# Nanobody variants against a nematode alpha-galactosidase

Target, alpha-galactosidase from Nematoda: MESYPLMAAALNATGRPIMYSCEWPFYLLDEPKKINYTEIAESCNLWRNFNDVSNSWLSIIEIMDFYNANQQKLIDAAGPGQWNDPDMLIIGMKNGLTVDQAKVQMTVWSIWSAPLIMSNDLRDIAPEFKEILLNSDVIAIDQDPMGKMGRLMLNSDDTFVYTKPVMPAQVSDSSFAIAVVNRHRAFDYTVKFALNKVGMYHAAGYHLKDLWSGKDMGIFMPNDTLSVDVPPTGAAMFKATLI

Starting nanobody, numbered sequentially along the chain: DVQLVESGGGLVQAGGSLRLSCAASGFTFSEYDMYWGRQAPGKGREWVSGISSDDIFTAYASSVKGRFTISRDNAKNTLYLQMNNLKPEDTALYYCVKPRDDDTSRDELDDDYHYWGQGTQVTVSS

Backbone model:
């Protein structure tokens, strides 16, 4: 534990901008009270905080469960140059995620402002997965300059609604990304909520765009209901731009 | 005691519509997720649809998505299933289902963990 701050100081002394990736909180998972994310964020640019991802849907679920259960600590530590690292994208790996499940990983990693690190060669990936990995609208949410980590706002056992503040922003208001995830393996979900139920209060409203389909959803006021259909093990994602 | 009374079933031609209702009593309806299940002749019980206590989340089996709509009226303690574009494969005894406690298991409807109504018969002729 003392070695991570010493390494950060040594890297800074070189005078070169070096990305410092740490596994500090992962090695303390059995002792969660010793994990100081504020101290980690001061020393590291990104940090692994859970088990390695494996090429399976279950692995994505387990990472989500950890992140959801610990979200306040992780959100407080996150910011530009200070990222939680839920591990690599597994999109397009053989015998791995379905297309809908790949959209879940890409959606959730983007809402968390996670590093988008690939294990695959894009030249050999099936077109449907390549399209997911190259979606510039979803990537823009991940790379948003505010560097905020998204927050779980509503959930059932299998379905989850996240919001993330994004640009453009005003002094007291921001635009938002909205993610809706259905982890149930068999059931389609419809999720309905007013925007103000998930912390979106801009009185002039928001212009919504569906980031997977590209559909212009029109204008929503804070008390308007968004109705979202999400397939089994699938996700929907929207950008709600301040008007 | 928990009571679940289904109604609205009947005989309908393929392509037709029915609306099922479930009158609930003996518990605080607004605090519980509620479900519809069905059982076709010679088959096991099948999950059809679910709705969260606050009406935010609704779930559908893939076989009925786009044709069936679950809803609830917490002021009337009533659960609904609007069934459109009915098919002969939808022929079954339809059940209103309440979880025993705050059990959120949606993968399998089990008598040990859920309360079931008596059912209402839906028959779709070709």
């Amino acid at each position: 534990m003392e070695s991570y701050p010493l390494m950060a100081a040594a890297l800074n002394a070189t005078g070169r901008p070096i990305m410092y990736s740490c596994e500090w909180p992962f090695y303390l998972l059995d002792e969660p009270k010793k994990i100081n994310y504020t101290e980690i964020a001061e020393s590291c640019n990104l940090w692994r905080n859970f088990n390695d991802v494996s090429n399976s849907w279950l692995s994505i679920i387990e990472i989500m469960d950890f992140y959801n259960a610990n979200q306040q600590k992780l959100i407080d530590a996150a910011g530009p140059g200070q990222w939680n690292d839920p591990d690599m994208l597994i999109i397009g790996m053989k015998n791995g995620l379905t297309v809908d499940q790949a959209k879940v990983q890409m959606t959730v990693w983007s809402i968390w402002s996670a590093p988008l690190i690939m294990s695959n060669d894009l030249r050999d990936i099936a077109p449907e997965f390549k399209e997911i990995l190259l979606n510039s609208d979803v990537i823009a949410i991940d790379q948003d300059p505010m560097g905020k980590m998204g927050r779980l706002m509503l959930n059932s056992d299998d379905t989850f609604v996240y919001t993330k503040p994004v640009m453009p922003a005003q002094v007291s208001d921001s635009s938002f990304a909205i993610a809706v995830v259905n982890r149930h393996r068999a059931f389609d979900y419809t999720v309905k909520f007013a925007l103000n139920k998930v912390g979106m209060y801009h009185a002039a409203g928001y212009h919504l765009k569906d980031l997977w389909s590209g559909k212009d959803m029109g204008i929503f006021m804070p008390n308007d209901t968004l109705s979202v259909d999400v397939p089994p093990t699938g996700a929907a994602m929207f950008k709600a731009t301040l008007i | 005691d928990v009571q679940l009374v289904e109604s609205g079933g009947g005989l309908v031609q393929a392509g037709g519509s029915l609306r099922l209702s479930c009158a609930a009593s003996g518990f605080t309806f607004s605090e519980y997720d509620m479900y519809w299940g069905r059982q076709a002749p010679g088959k096991g019980r099948e999950w059809v649809s679910g709705i969260s206590s606050d009406d935010i989340f609704t779930a559908y089996a893939s076989s009925v998505k786009g044709r069936f709509t679950i809803s609830r009226d917490n002021a009337k303690n009533t659960l609904y299933l609007q069934m459109n574009n009915l098919k002969p494969e939808d022929t079954a005894l339809y059940y209103c289902v309440k979880p025993r406690d705050d059990d959120t298991s949606r993968d399998e409807l089990d008598d040990d963990y859920h309360y079931w109504g008596q059912g209402t018969q839906v028959t779709v002729s070709s």

All structures and effects on binding were computed, not measured by experiment.

## T104→E + D107→E

The first mutant, T104→E + D107→E, left predicted binding about the same. Both positions lie in CDR3. Neither residue at 104 held a steady contact, while the longer glutamate at 107 lost aspartate's salt bridge to target R185. That bridge therefore seemed dispensable. The starting design remained the current lead.

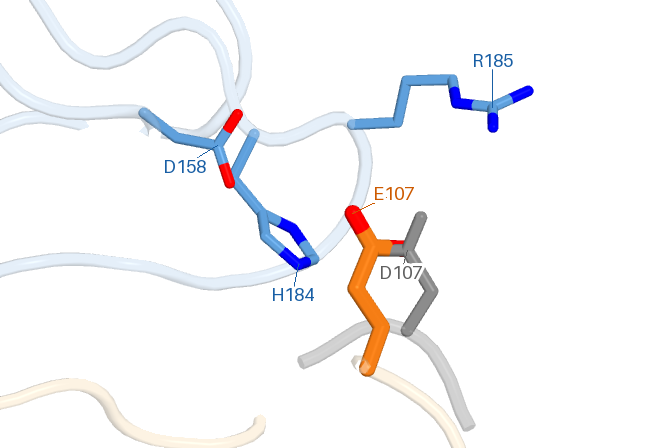
D107→E near target D158, H184 and R185, with the old side chain gray, the new one orange and target residues blue, as in all close-ups. Here and below, any dashes link polar atoms that lie close in one sampled model; the text goes by what most predictions agree on, which may be fewer bonds.

## I56→P + F57→S

Binding was modelled for I56→P + F57→S, which weakened it. In CDR2, I56 had touched target L154 and K197 and formed a backbone hydrogen bond with K192. Proline, which lacks an amide hydrogen, only rested against K192. F57 had covered target L154, N155, S156, T159, Y189 and V191, whereas serine offered just a hydrogen bond to the K192 backbone. The binder shifted, bringing its D33 against the like-charged target D157. Either change could have been responsible, and neither was kept.

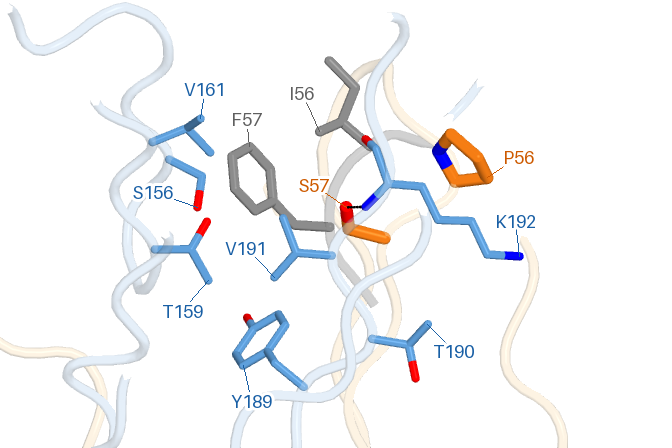
I56→P and F57→S beside target S156, T159 and Y189 through K192.

## S105→G

Within the binder, S105→G had little effect on predicted affinity. This CDR3 serine had no steady partner, and glycine only grazed target D157 and D158, so the hydroxyl apparently contributed little. The current lead stood.

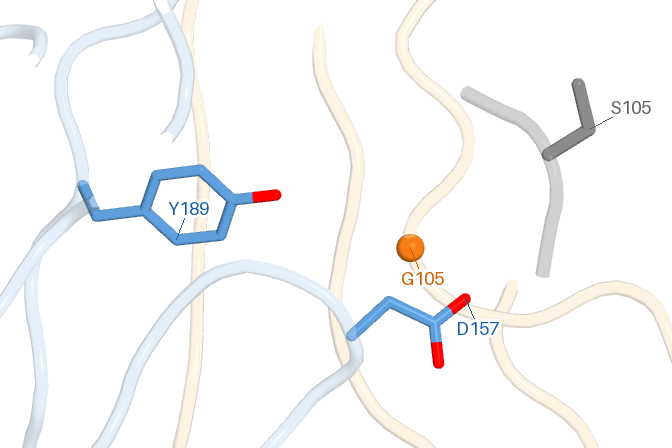
S105→G near target D157 and Y189, with the old binder laid onto the new pose.

## F57→A + T58→S + R106→L

Following F57→A + T58→S + R106→L, computed binding was reduced. Alanine still reached target T159, Y189 and V191, but not L154, N155 or S156. Serine at 58 preserved the backbone pairing with target T190 and lost a second hydrogen bond there. In CDR3, R106 had formed salt bridges with target D157 and D158, hydrogen-bonded to Y189 and leaned on F187; leucine merely brushed R185. With the pose also shifting, no single cause could be assigned. The mutant was dropped.

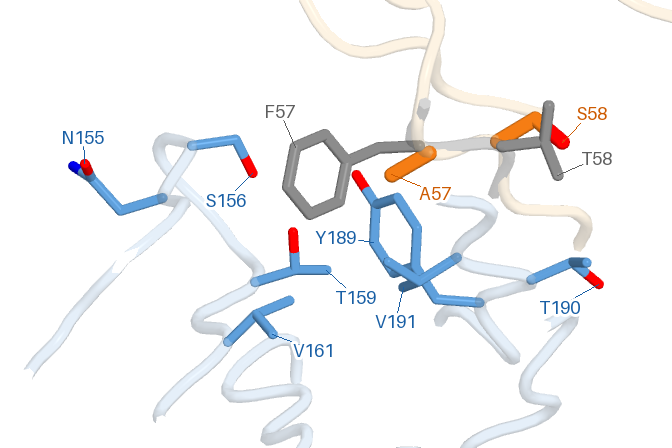
F57→A and T58→S against target N155, S156, T159 and Y189 through V191.

## F57→L + T104→V

The binder with F57→L + T104→V was expected to bind far more weakly than the current lead. No reliable complex emerged, so there were no new contacts to inspect. Because T104 had no steady partner, the likelier cause was replacing the broad aromatic ring at 57 with a smaller, branched side chain. Both changes were discarded.

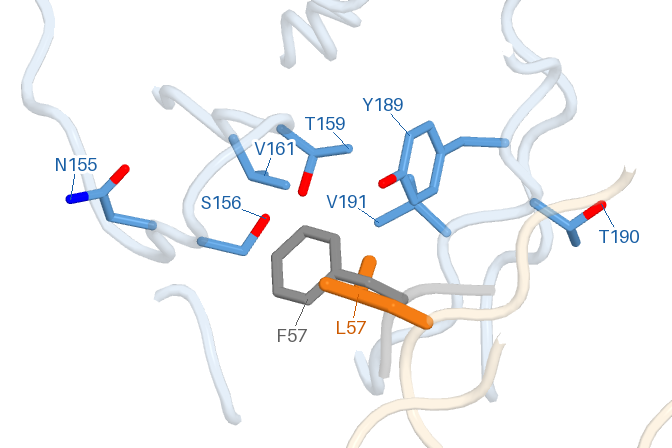
F57→L near target N155, S156, T159, Y189 and V191.

## T104→N

Next came T104→N, which left modelled binding essentially unchanged. Neither threonine nor asparagine engaged the target consistently, as would suit a polar position outside the interface. The starting design stayed in place.

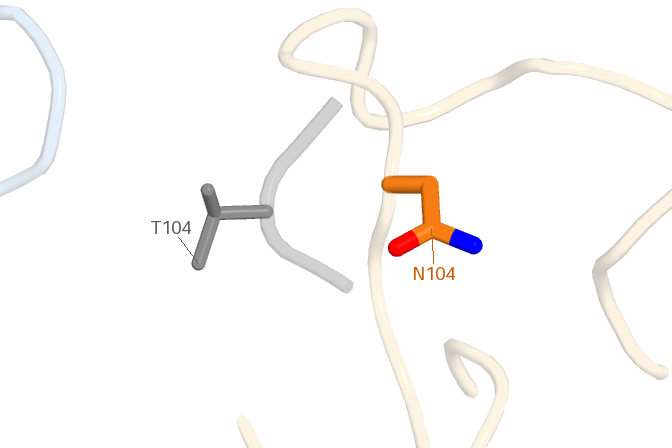
T104→N, with the old binder laid onto the new pose and no target residue close enough to draw.

## I56→L + T58→I + R106→Y

Binding was computed for I56→L + T58→I + R106→Y, which lowered it. The binder moved, and residues 56 and 58 lost their backbone hydrogen bonds to target K192 and T190, barely reaching either. Tyrosine at 106 exchanged arginine's network for glancing contact with target D65 and R183. The loss of pairing between CDR2 and the target strand probably mattered, but which change triggered it was unclear. The mutant was set aside.

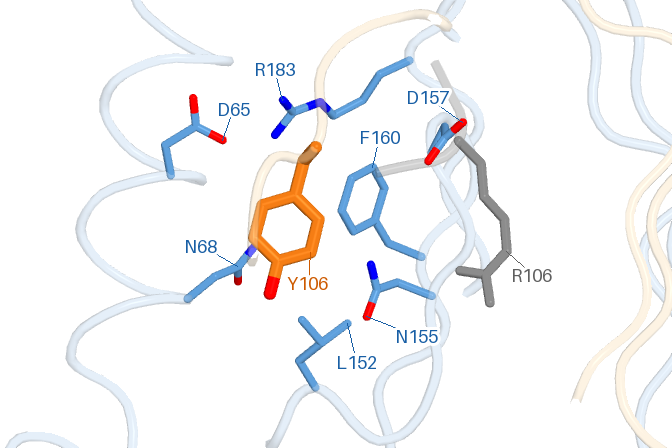
R106→Y near target D65, D157 and R183, with the old binder laid onto the new pose.

## F57→D + T104→V

In the binder, F57→D + T104→V sharply decreased predicted affinity and gave no dependable pose. Aspartate put a small, charged group where the ring had covered uncharged target residues, including Y189 and V191. Burying a carboxylate there would probably be costly, although a contribution from valine could not be excluded. The current lead was retained.

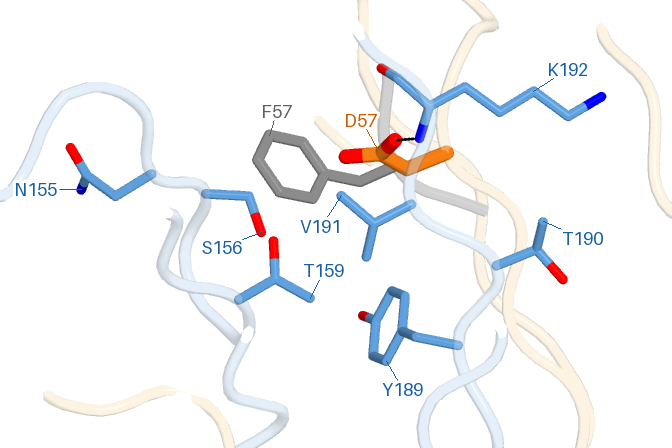
F57→D beside target S156, T159, Y189 and V191.

## F57→I + A59→P

After F57→I + A59→P, predicted binding fell steeply, and the complex could not be placed with confidence. Isoleucine is hydrophobic but lacks phenylalanine's flat face. A59 had sat against target Y189, between binder residues 58 and 60, both paired with the target backbone, so proline might have distorted that stretch. Neither change was carried forward.

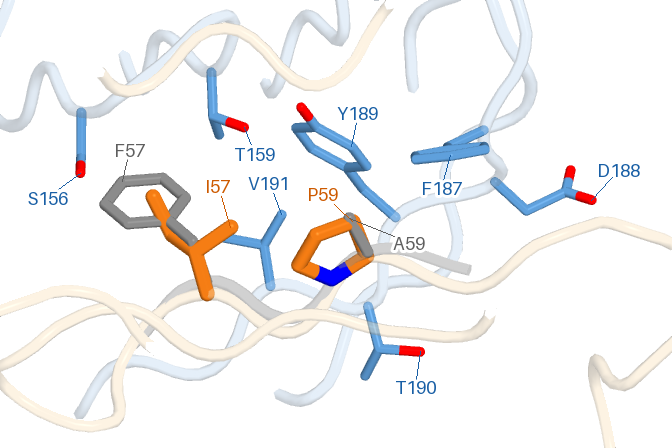
F57→I and A59→P near target T159 and F187 through V191.

## I56→T + S105→K

The I56→T + S105→K mutant was expected to bind much less tightly than the current lead. It produced no trustworthy pose. Threonine retained isoleucine's branching but was smaller and more polar, perhaps a poor match for target L154. Lysine added bulk and charge at a position with no steady contact. Their effects could not be separated, and both were dropped.

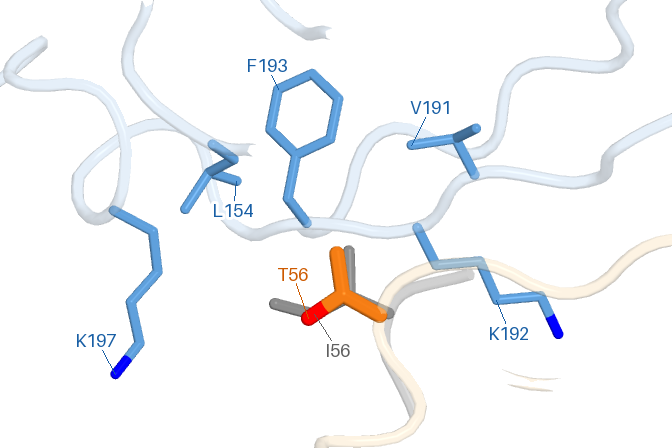
I56→T near target L154, K192 and K197.

## S53→Y + R106→I

Turning to S53→Y + R106→I, the prediction was stronger binding. Position 53 in CDR2 had no steady contact before or after. Isoleucine at 106 stayed against target F187, a loop residue whose ring suits a hydrocarbon neighbor, but gave up the salt bridges to D157 and D158 and the hydrogen bond to Y189. Those polar contacts were evidently not essential, though the contacts did not explain the gain. This mutant became the current lead.

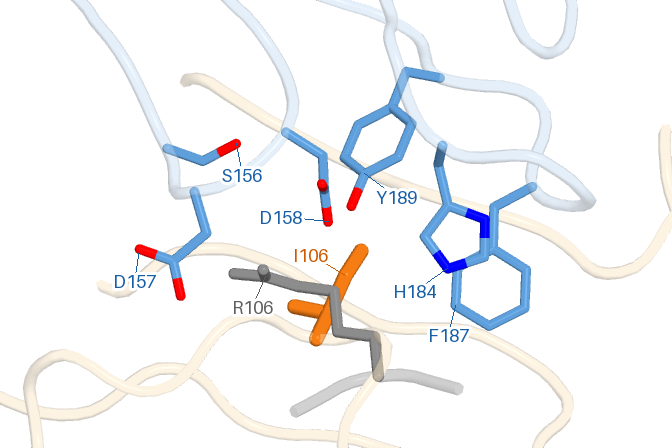
R106→I among target D157, D158, F187 and Y189.

## T58→I

Binding was modelled for T58→I alone, which strengthened it. Isoleucine lost threonine's additional hydrogen bond but kept the backbone pairing with target T190, and now packed against both T190 and K192. These alternate residues project from the same face of the strand, where the threonine methyl and lysine's carbon chain plausibly favored a larger nonpolar partner. The same change had appeared in a weaker triple mutant, showing how companion changes can mask a useful one. It was carried forward.

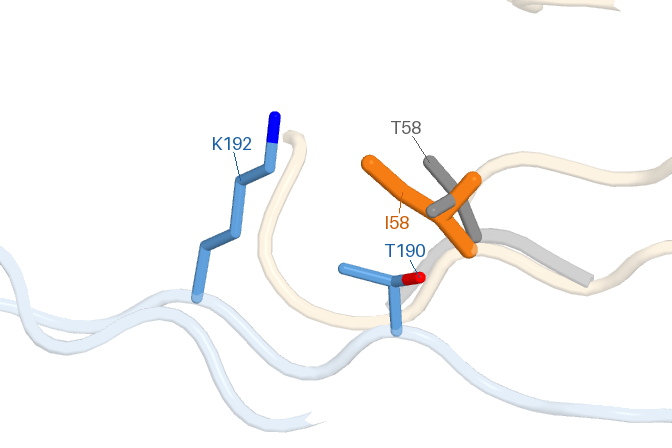
T58→I against target T190 and K192.

## T104→G + I106→L

Within CDR3, T104→G + I106→L increased predicted affinity. Glycine lost threonine's faint contact with target D157, and leucine took over the packing against F187. Hydrogen bonds to D157 from the backbone of binder residues 105 and 106, present in the current lead's model, disappeared. A more flexible loop or a better fit to F187 might have helped, but no new contact accounted for the result. Both changes joined the current lead.

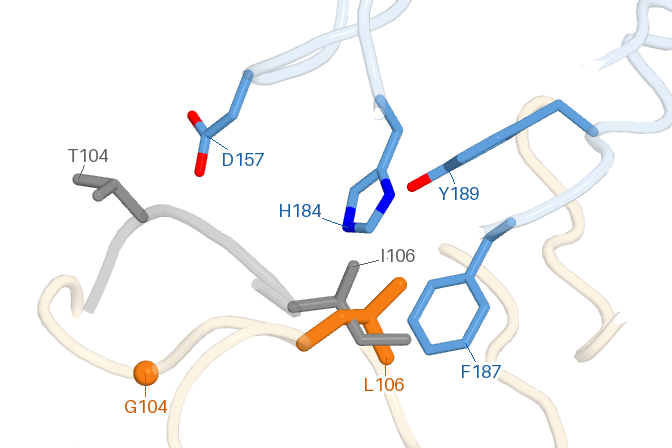
T104→G and I106→L near target D157, H184, F187 and Y189.

## D55→E + I58→M + S105→G

With D55→E + I58→M + S105→G, computed binding was enhanced. In CDR2, glutamate lost aspartate's marginal contact with target K192, while methionine preserved both the backbone pairing with T190 and the packing on T190 and K192. Position 105 had no steady partner either way. Methionine's flexible chain may have settled better across the strand, but no change was isolated, and S105→G had been neutral in the starting design. This became the current lead.

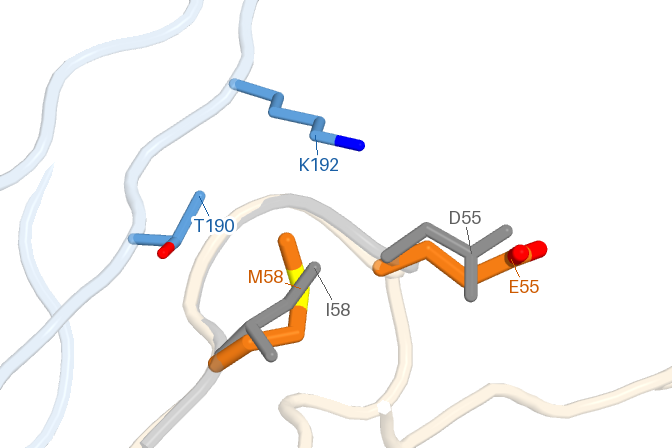
D55→E and I58→M beside target T190 and K192.

## S52→G + F57→L + L106→M

The binder with S52→G + F57→L + L106→M was predicted to bind far less well than the current lead. Position 52 in CDR2 remained without steady contact, and methionine at 106 reached target Y189 as well as F187. Leucine at 57 kept target T159, Y189 and V191 but lost L154, N155, S156 and V161, and binder I56 also parted from L154. The shrunken footprint was the likeliest cause, consistent with every other replacement of F57. The mutant was dropped.

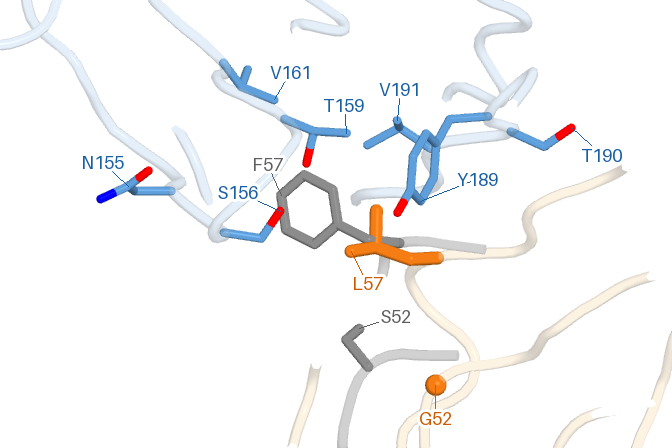
S52→G and F57→L near target N155, S156, T159, V161, Y189 and V191.

## I56→V + A59→V + L106→Y

For I56→V + A59→V + L106→Y, the prediction was a large loss of binding. Valine at 56 kept the backbone bond to target K192 but, one carbon shorter, no longer reached L154. Valine at 59 touched target F187 and Y189 just as alanine had. Tyrosine at 106 lost F187 and found no steady replacement. Two hydrophobic contacts had thus vanished, a plausible reason for the drop. The current lead stood.

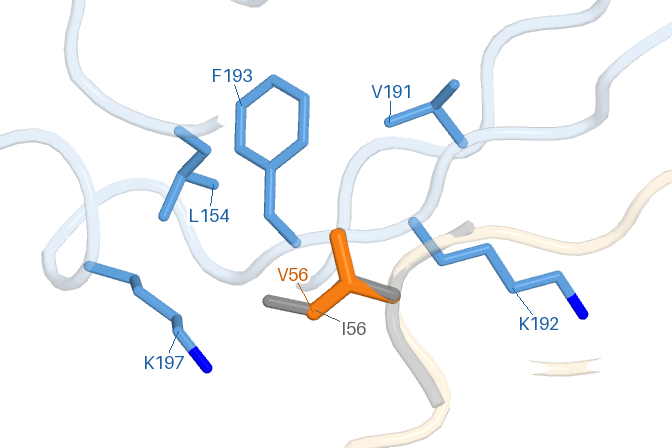
I56→V near target L154, K192 and K197.

## D33→N + I56→T + L106→T

Binding was computed for D33→N + I56→T + L106→T, which reduced it. In CDR1, asparagine lost aspartate's slight touch on target S156. Threonine at 56 maintained the backbone bond to target K192 without reaching L154, and threonine at 106 left F187. Both threonines were probably too small and polar for those hydrophobic partners. None of the changes was kept.

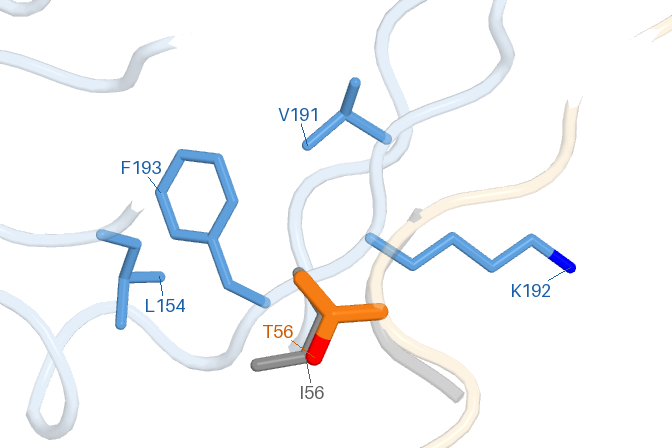
I56→T near target L154 and V191 through F193.

## The final design

The best design combined S53→Y, D55→E, T58→M, T104→G, S105→G and R106→L. It had a confidently modelled interface and was predicted to bind far better than the start.

Final sequence: DVQLVESGGGLVQAGGSLRLSCAASGFTFSEYDMYWGRQAPGKGREWVSGISYDEIFMAYASSVKGRFTISRDNAKNTLYLQMNNLKPEDTALYYCVKPRDDDGGLDELDDDYHYWGQGTQVTVSS

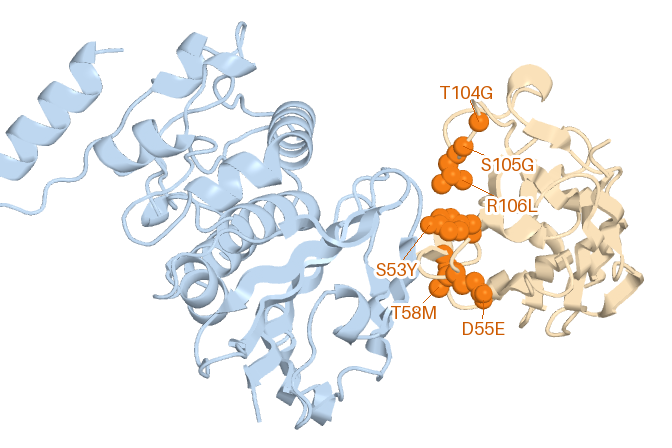
The whole final complex, with the target pale blue, the binder pale orange and side chains that differ from the start as orange spheres.

## What this target wants

The predictions favored a binder that runs CDR2 and the adjoining framework along a target strand, with backbone hydrogen bonds from binder 56, 58 and 60 to target K192, T190 and D188. Binder K65 supported this through a hydrogen bond to target T190 and a salt bridge with D229.

Around that pairing, the models preferred mostly nonpolar side chains. Binder F57 had the widest footprint, spanning target L154, N155, S156, T159, V161, Y189 and V191. Isoleucine at 56 reached target L154, and methionine or isoleucine at 58 covered T190 and K192. Binder W47, A59 and a leucine or isoleucine at 106 gathered around target F187. The original CDR3 salt bridges appeared dispensable, and glycine was accepted at 104 and 105.

The predictions argued against replacing F57 or I56, introducing proline into the paired stretch, or placing tyrosine or threonine at 106, although each of these was tested only alongside other changes.